A binder for this site on the fucose-specific lectin from Actinomycetes has two kinds of chemistry to satisfy. Exposed backbone groups need hydrogen-bond partners to replace water, while the side chains around them mix hydrophobic surface with charge. All structures and binding outcomes here are computed predictions, not measurements.

Target sequence: MAWTQITGMTTTLPVAMIYGRDQELFVFAVSTDQRLHLNRKPADTWLGWTPFPQPGQTKYAVAAAQGPGGNVIVFHTGLNGKLYQSGQSGDDWTPWELLDGGAGSTPQAMAVAQTGKNMAWCHIGADNRVYTDAIEFLTAE

Starting minibinder: GIKTLWIRIGKYLFFLEYDENDDEEEIEEIADRKAEEAEREGIVDDVEKLKEVLRKIIAEVDEEIKKKGLPIKILRYKN

A model of the two together, with the target as the first chain:
């Protein structure tokens, strides 16, 4: 087994990787210009790095999770310390929205974990304590 | 193609898939109105009542599509 380079990106921050629908891989990386970039592998070829379609900046590693229906959700800490999320909608992404109504603030990256039925995330606050919240996925069935 | 509307009520997340040719603004209005009603009624922590809210959103969206003569139907999700 040998490592393969996903070419075209240089970063010093951790990347986030997650499967979406149909075994498509998503990789998110924050470039040195503080912009989030996305690369996708829907089959056996990486399509290439592109800026994330929704404008915004971050200097922290991002987090990603697989949401209901295999839609990817991505999270970042903005330069203002607030927590944001964006969800996949077809070939596009929803505008960045404040997580939890903007109640949380952090000077660091955040972490996320998920199952097929729920998601939880955590961050440190400005007081250096650990905070968490969670959401449950529901359907009409 | 298929688009996704994300709806959060309390600590629960719902989503609806719909055809890009449907009236997104009307679908969003129906969902927002029903979500606001659920929050006013204080049912943000009751799973079975929230599922019923989602069913009502779907039913109202389907009826408005039918009234306007639009042939495209919103797809429903399974767990």
């Amino acid at each position: 087994m040998a490592w393969t380079q996903i070419t075209g990106m240089t970063t010093t921050l951790p990347v986030a990787m997650i499967y979406g629908r149909d075994q498509e891989l998503f990789v998110f990386a924050v470039s040195t210009d503080q912009r989030l970039h996305l690369n996708r592998k829907p089959a056996d070829t990486w399509l290439g790095w592109t800026p994330f379609p929704q404008p915004g900046q971050t200097k922290y590693a991002v987090a990603a999770a697989q949401g209901p229906g295999g839609n990817v959700i991505v999270f970042h800490t903005g330069l203002n310390g607030k927590l944001y999320q964006s969800g996949q909608s077809g070939d596009d992404w929803t505008p960045w929205e404040l997580l939890d109504g903007g109640a949380g603030s952090t000077p660091q990256a955040m972490a996320v974990a998920q199952t097929g039925k729920n998601m939880a995330w955590c961050h440190i606050g400005a007081d250096n304590r650990v905070y968490t919240d969670a959401i449950e996925f529901l359907t009409a069935e | 193609g298929i688009k996704t509307l994300w709806i959060r009520i309390g600590k629960y997340l719902f989503f609806l898939e719909y055809d890009e040719n449907d009236d997104e603004e009307e679908i969003e209005e129906i969902a927002d109105r029903k979500a606001e009603e659920a929050e006013r009624e204080g049912i943000v922590d009751d799973v079975e009542k929230l599922k019923e809210v989602l069913r009502k959103i779907i039913a109202e969206v389907d009826e408005e599509i039918k009234k306007k003569g639009l042939p495209i139907k919103i797809l429903r999700y399974k767990n």

The binder's second strand pairs with the target's backbone at Glu136 and Leu138. Its first strand lies against target Pro68 and Ser89, and its second helix covers the target's C-terminal end.

The first design changes phenylalanine 14 to arginine, glutamate 17 to arginine and lysine 78 to leucine. On the second strand, Phe14 rests on target Leu138 and Glu17 forms a salt bridge with target Arg21; loop residue Lys78 grazes target Glu141. Predicted affinity falls. No reliable binding pose emerges, possibly because one arginine replaces a hydrophobic contact and the other faces a like charge.

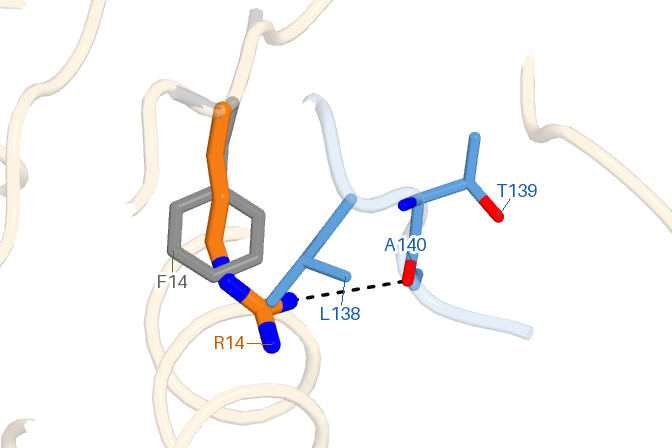
Phenylalanine 14 (gray) to arginine (orange), with target Leu138, Thr139 and Ala140 in blue. Here and below, any dashes link polar atoms that lie close in one sampled model; only those that persist from model to model count as bonds in the text.

Still from the starting sequence, the next design changes asparagine 79 to glutamine, at a terminus that just brushes target Thr139. The score is essentially unchanged. Gln79 only skims target Pro68 and Gly69, so the longer amide apparently adds little, and the start remains the baseline.

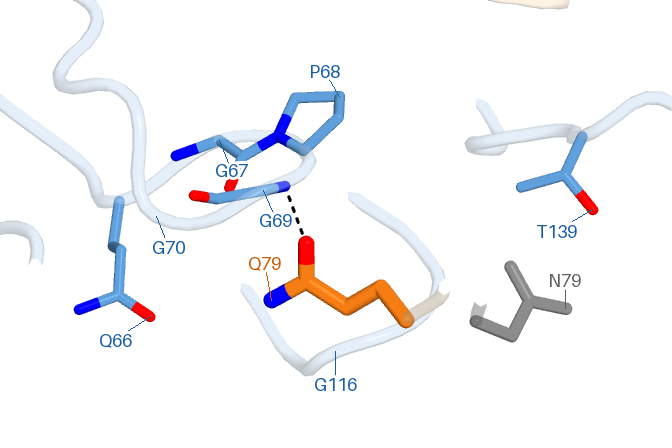
Asparagine 79 to glutamine, with target Pro68, Gly69 and Thr139.

Next come leucine 13 to isoleucine, phenylalanine 14 to leucine and isoleucine 65 to arginine. Leu13 pairs its backbone with target Glu136 and Leu138 and sets its side chain against target Ile135 and Phe137. Phe14 contacts target Leu138, while Ile65, on the second helix, has no lasting target contact. Predicted affinity rises sharply, and this becomes the baseline.

The changed positions keep their contacts, but the first strand gains some: Ile2 and Thr4 hydrogen-bond to the backbone of target Gly90 and Gln88, respectively, and Trp6 reaches target Gly67. Beta-branched isoleucine suits strands and may help seat the sheet, though no single change can take the credit.

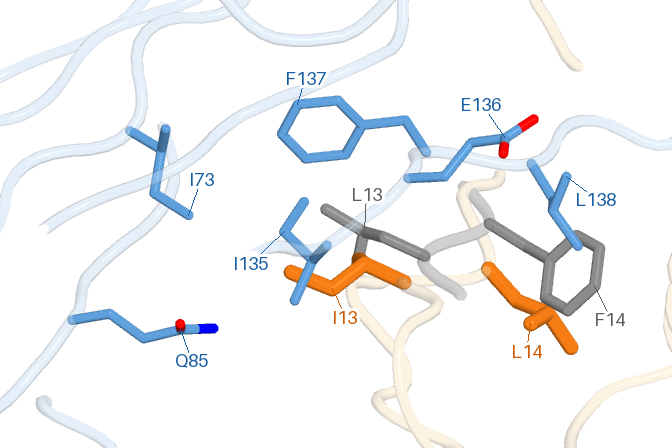
Leucine 13 to isoleucine and phenylalanine 14 to leucine, with target Ile135 through Leu138.

Changing lysine 51 to tyrosine alters a second-helix residue that lightly touches target Thr139 and Glu141. The calculation favors it, making it the new baseline. Tyr51 hydrogen-bonds to target Lys117 and lies against target Leu138. A ring with a polar tip plausibly suits this mixed surface, although binder Trp6 loses target Gly67 and binder Leu54 loses target Ala140.

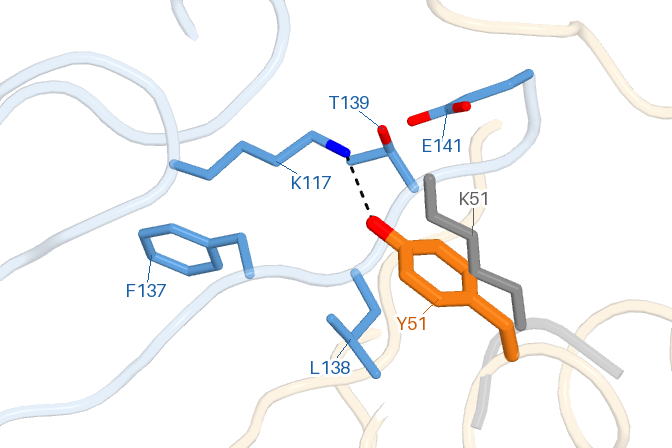
Lysine 51 to tyrosine, with target Lys117, Leu138 and Glu141.

The following design changes aspartate 19 to proline, aspartate 32 to glutamate and tyrosine 51 back to lysine. Neither Asp19 (second strand) nor Asp32 (first helix) steadily touches the target, whereas Tyr51 engages target Lys117 and Leu138. The result is superior by the score, and all three changes enter the baseline.

Lys51 keeps the Leu138 contact without the hydrogen bond, Trp6 regains target Gly67, and binder Leu50 leaves Leu138. These contacts do not explain the gain; perhaps proline stiffens the binder's own fold.

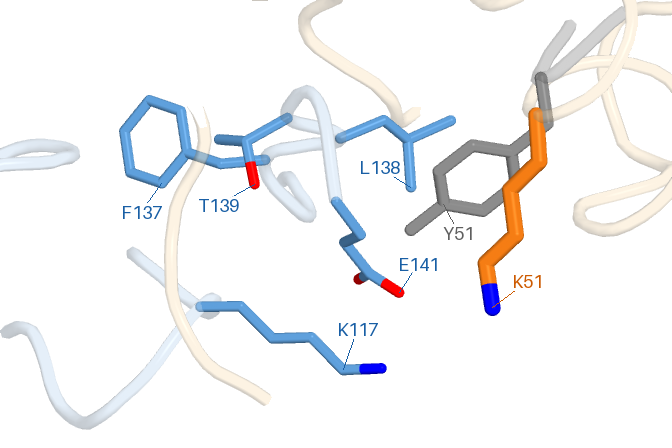
Tyrosine 51 to lysine, with target Lys117 and Leu138.

Another design combines lysine 3 to arginine, glutamate 17 to threonine and asparagine 79 to aspartate. Lys3, on the first strand, and Asn79 graze target Ser89 and Glu141, respectively; Glu17 pairs with target Arg21 and now also hydrogen-bonds to target Asn71. The combination is strongly disfavored by the calculation. Thr17 loses both partners, and Arg3 and Asp79 remain marginal. Thr4 loses its bond to target Gln88 and Trp6 leaves target Pro68, suggesting a loosened first strand.

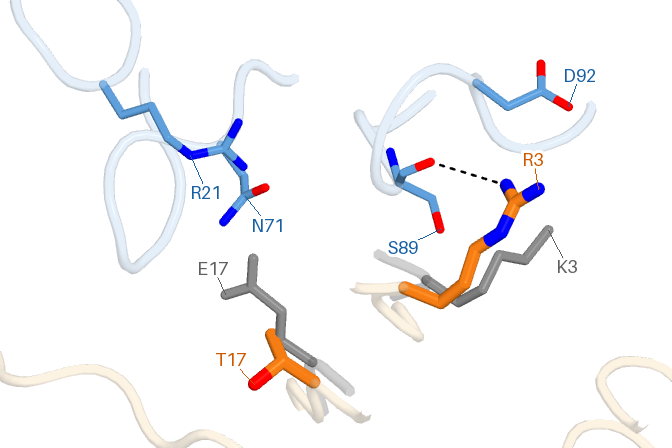
Glutamate 17 to threonine and lysine 3 to arginine, with target Arg21, Asn71, Ser89 and Asp92.

Glutamate 17 to glycine comes with valine 47 to isoleucine and arginine 76 to methionine. Glu17 holds target Arg21 and Asn71, helical Val47 brushes target Leu138, and loop residue Arg76 lies against target Ala140 and Glu141. This design is inferior by the score. Gly17 makes no stable contact, Ile47 stays peripheral and Met76 keeps arginine's partners. The second helix loses some packing, and glycine may also make the strand too flexible.

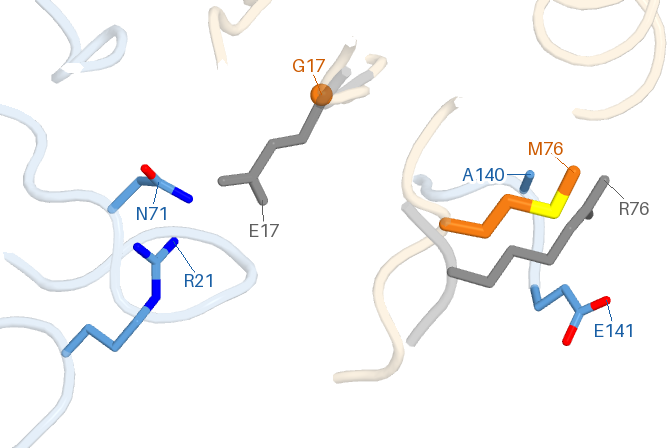
Arginine 76 to methionine and glutamate 17 to glycine, with target Ala140, Glu141, Arg21 and Asn71.

The next design changes isoleucine 13 to glutamate, phenylalanine 15 to leucine and leucine 50 to tryptophan. Ile13 and Phe15 both take part in the second strand's backbone pairing, with the first side chain on target Ile135 and Phe137 and the second on target Pro68, Asn71 and Thr139. Leu50, on the second helix, only just reaches target Leu138.

Predicted affinity falls steeply, and the binder can no longer be placed with confidence. A carboxylate against two hydrophobic residues is a likely cause, although the lost ring at 15 or the added bulk at 50 could contribute.

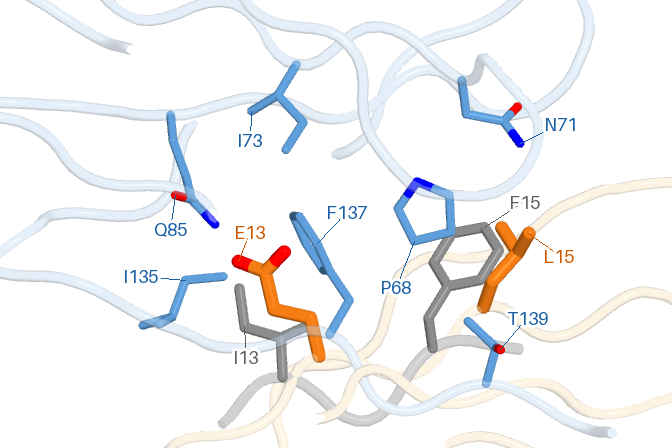
Isoleucine 13 to glutamate and phenylalanine 15 to leucine, laid onto the baseline's pose, with target Pro68, Ile135 and Phe137.

A lone change, glutamate 17 to alanine, replaces the partner of target Arg21 and Asn71. Predicted affinity holds about level, and the baseline stays. Both polar interactions vanish, while binder Arg8 and Leu14 settle against target Trp121 and Leu138, respectively. The salt bridge seems dispensable, perhaps because it barely repays the cost of taking water from its charges. Its loss alone is therefore unlikely to explain the threonine and glycine designs.

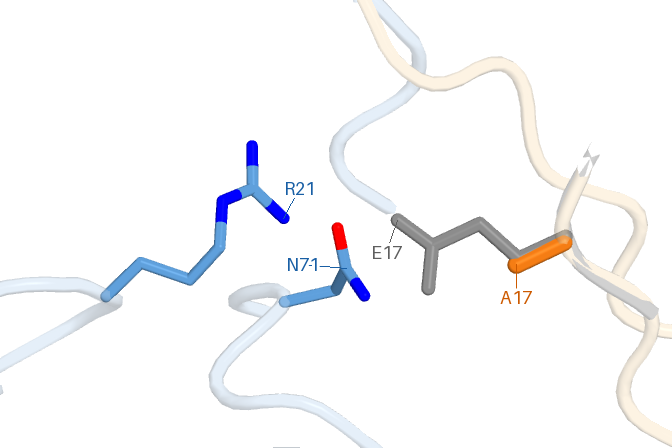
Glutamate 17 to alanine, with target Arg21 and Asn71.

Lysine 3 to arginine returns, now with arginine 8 to glutamate and leucine 75 to alanine. All three old residues make only light contact: Lys3 with target Ser89, first-strand Arg8 with target Leu99, Trp121 and Ile135, and loop residue Leu75 with target Ala140. By the score, the design is far inferior to the baseline.

Arg3 hydrogen-bonds to target Ser89 and lies against it, but Glu8 and Ala75 find no steady partners. Thr4 gives up its packing on Ser89, and Trp6 loses target Gly67 and Pro68. Both designs containing Arg3 separate Trp6 from Pro68, hinting that it shifts the strand, though it is not tested alone.

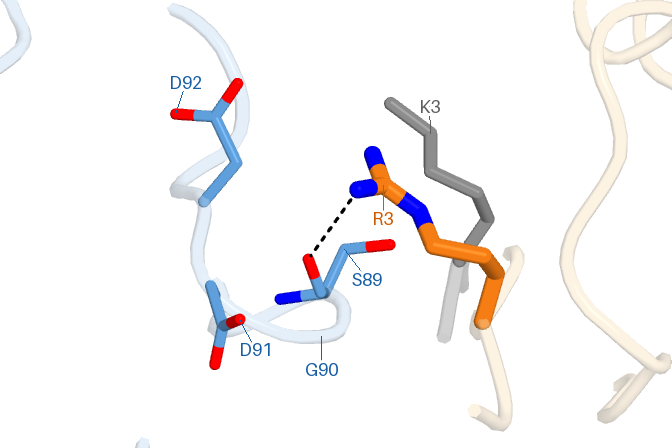
Lysine 3 to arginine, with target Ser89 through Asp92.

A further design changes threonine 4 to arginine, tryptophan 6 to proline and valine 61 to phenylalanine. Thr4 hydrogen-bonds to target Gln88 and Ser89, and Trp6 spreads across target Gly67, Pro68, Asn71, Ile73, Gly87 and Phe137. Val61, on the second helix, has no regular target partner. The calculation heavily disfavors the result and finds no dependable pose. Proline cannot cover the surface that an indole does and lacks the backbone NH used in strand pairing, so it is a reasonable suspect among the three.

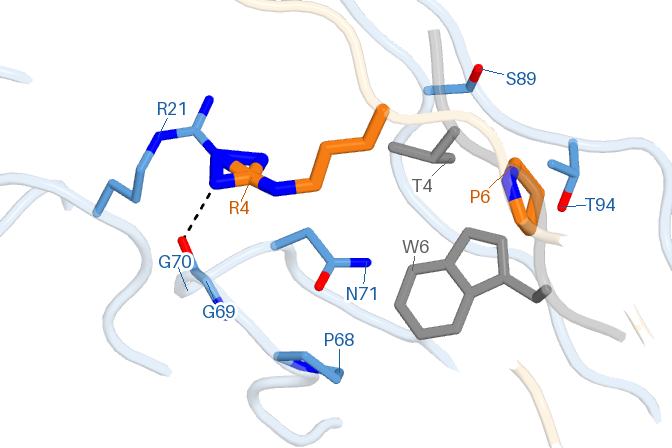
Tryptophan 6 to proline and threonine 4 to arginine, with target Pro68, Asn71 and Ser89.

Leucine 14 to tyrosine is tried alone, at a second-strand position that only brushes target Leu138 in the baseline. Predicted affinity drops a long way, with no convincing bound arrangement. So light a contact does not explain this, and ring size alone is an unlikely reason, since the start has phenylalanine here. The side chain may sit partly against the binder's own core, where a hydroxyl would be hard to accommodate.

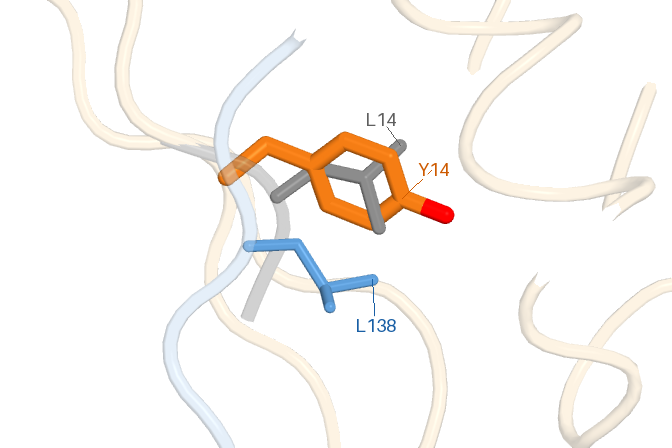
Leucine 14 to tyrosine, with target Leu138.

Glutamate 17 to arginine, now on its own, reverses the charge of the residue that meets target Arg21 and Asn71. This design is markedly inferior by the score. Arg17 sits close to target Arg21, while binder Arg76 comes away from target Ala140 and Glu141, and Trp6 from target Gly67. Because alanine is tolerated here, the penalty probably comes from adding a bulky like charge rather than from losing the salt bridge.

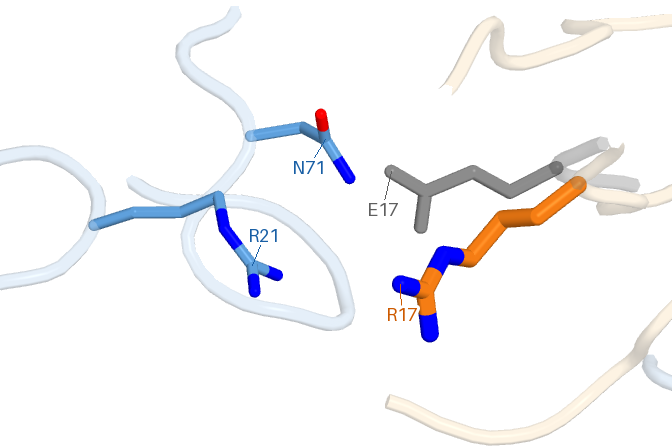
Glutamate 17 to arginine, with target Arg21 and Asn71.

Another single change, tryptophan 6 to glutamate, replaces the first-strand ring that covers the patch around target Pro68, Ile73 and Phe137. A large fall in predicted affinity follows. Glu6 merely skims target Asn71, Ile73, Gln85 and Phe137, and new packing by binder Thr4, Leu14 and Phe15 does not compensate. The patch appears to need a broad, largely nonpolar side chain, which a small, strongly hydrated acid cannot supply.

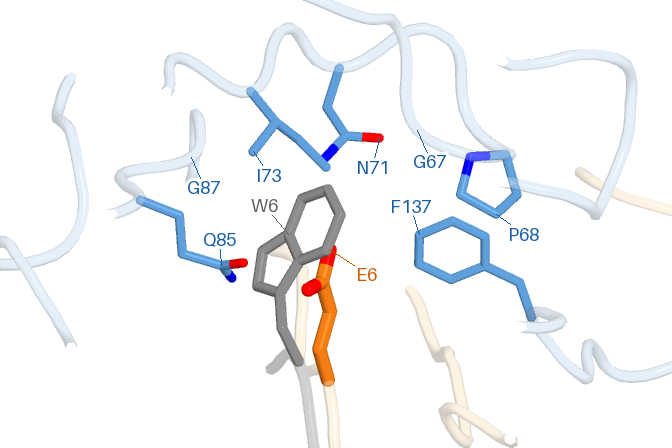
Tryptophan 6 to glutamate, with target Pro68, Asn71, Ile73 and Phe137.

Next are leucine 14 to glutamate, lysine 51 to leucine and arginine 76 to isoleucine. Leu14 grazes target Leu138, Lys51 rests on that same residue, and Arg76 contacts target Ala140 and Glu141. The set is strongly disfavored by the calculation. With no trustworthy pose, there are no new contacts to interpret. The result fits a need for a nonpolar residue at 14, but the other two changes may share the blame.

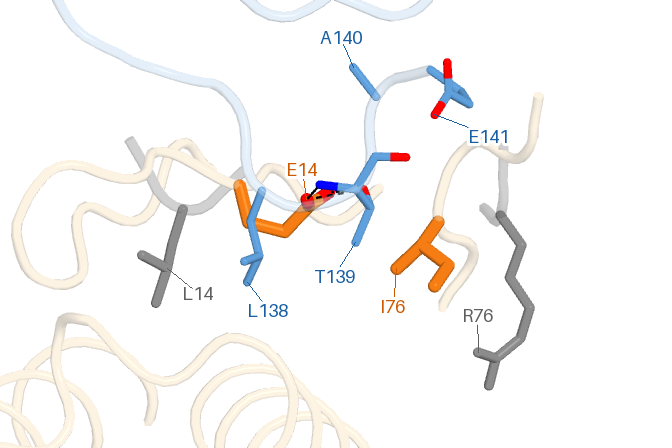
Leucine 14 to glutamate and arginine 76 to isoleucine, with target Leu138 through Glu141.

The following design changes lysine 11 to isoleucine, isoleucine 13 back to leucine and isoleucine 58 to phenylalanine. Lys11, in the loop between the strands, forms a salt bridge with target Asp133 and a backbone hydrogen bond with target Glu136. Ile13 lies on target Ile135 and Phe137, and second-helix Ile58 on target Ala140.

Predicted affinity falls sharply, and the binding mode becomes uncertain. Leucine at 13 is compatible with the starting interface, so the lost charge pair or crowding by Phe58 may be involved, though the three effects cannot be separated.

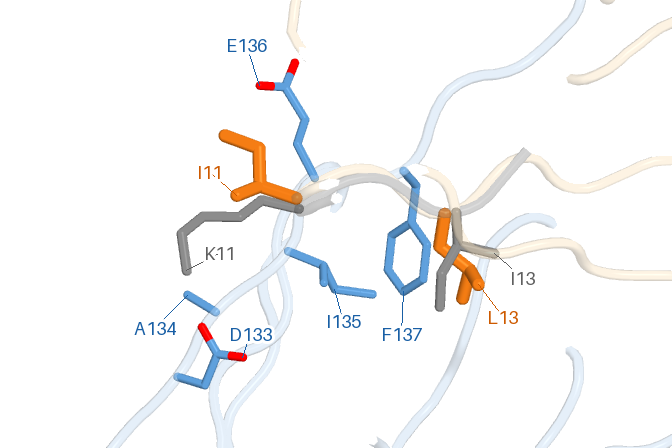
Isoleucine 13 to leucine and lysine 11 to isoleucine, with target Asp133 through Phe137.

Tyrosine 12 to phenylalanine is combined with leucine 14 to asparagine and valine 47 to isoleucine. Tyr12, on the second strand, lies across target Glu136 and Leu138, while Leu14 and Val47 touch Leu138 lightly. The score puts this design far below the baseline, and no well-defined complex is predicted. Two of the changes are conservative, which casts suspicion on Asn14, another polar residue at that position and a poor strand former.

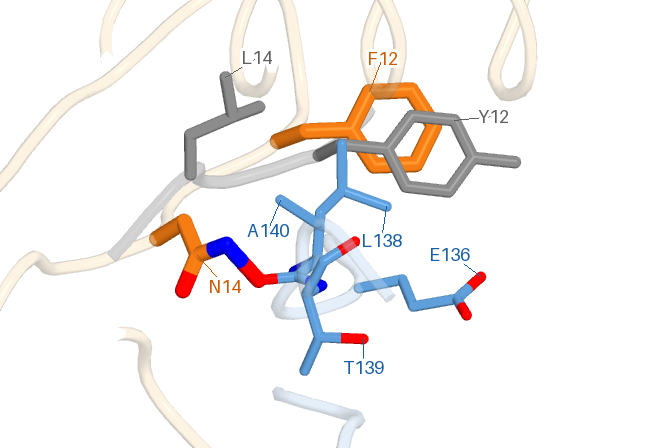
Tyrosine 12 to phenylalanine and leucine 14 to asparagine, with target Glu136 and Leu138.

Glutamate 17 to arginine also appears alongside lysine 51 to isoleucine and arginine 76 to glutamine. In the baseline, Glu17 engages target Arg21 and Asn71, Lys51 meets target Leu138, and Arg76 covers target Ala140 and Glu141. The calculation disfavors this design by a wide margin.

Arg17 gains a salt bridge to target Glu141 and a backbone bond to target Ala140, yet remains near target Arg21. Ile51 keeps the Leu138 contact, and Gln76 bonds to the backbone of Glu141. Meanwhile Trp6 loses target Gly67 and Pro68, and Lys11 loses target Asp133. The new bonds at the target's tail apparently cannot offset the repulsion and the losses elsewhere.

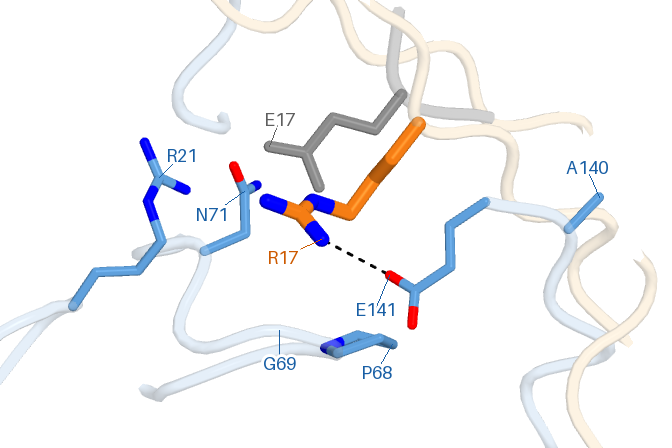
Glutamate 17 to arginine, with target Arg21, Ala140 and Glu141.

The best design overall is the fifth, whose predicted affinity is far above that of the start and whose interface is modelled with confidence. It carries leucine 13 to isoleucine, phenylalanine 14 to leucine, aspartate 19 to proline, aspartate 32 to glutamate and isoleucine 65 to arginine.

Final minibinder: GIKTLWIRIGKYILFLEYPENDDEEEIEEIAERKAEEAEREGIVDDVEKLKEVLRKIIAEVDEERKKKGLPIKILRYKN

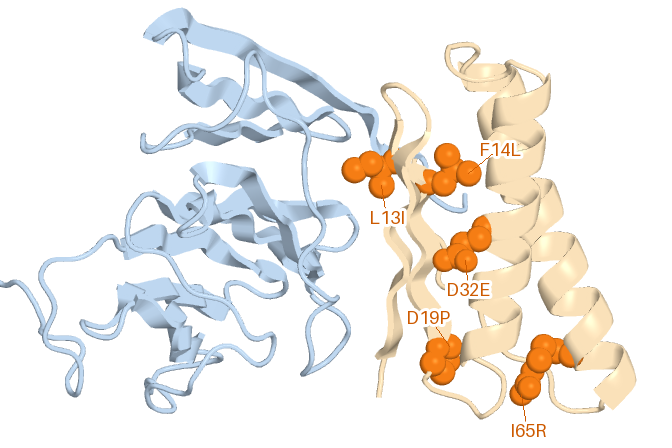
The final complex, with the target in pale blue, the binder in pale orange and the side chains that differ from the start as orange spheres.

For this target, the predictions favor a binder held by both strands. Backbone hydrogen bonds run from binder positions 11, 13 and 15 to target Glu136 and Leu138, while Ile2 and Thr4 secure the stretch from target Gln88 to Gly90. The clearest side-chain preferences are tryptophan at 6, over target Pro68, Ile73 and Phe137, and a fully nonpolar residue such as leucine at 14. Hydrophobic Ile13 and Phe15, and Lys11 opposite target Asp133, also look worth keeping, although that evidence comes from combined changes. The second helix and binder Arg76 and Tyr77 complete the interface by covering the target's tail.

Position 17 can be glutamate or alanine, but arginine there, beside target Arg21, is disfavored. The predictions also argue against acids at 6 or 13, polar groups at 14, and changes that gain a peripheral hydrogen bond while drawing Trp6 away from target Pro68.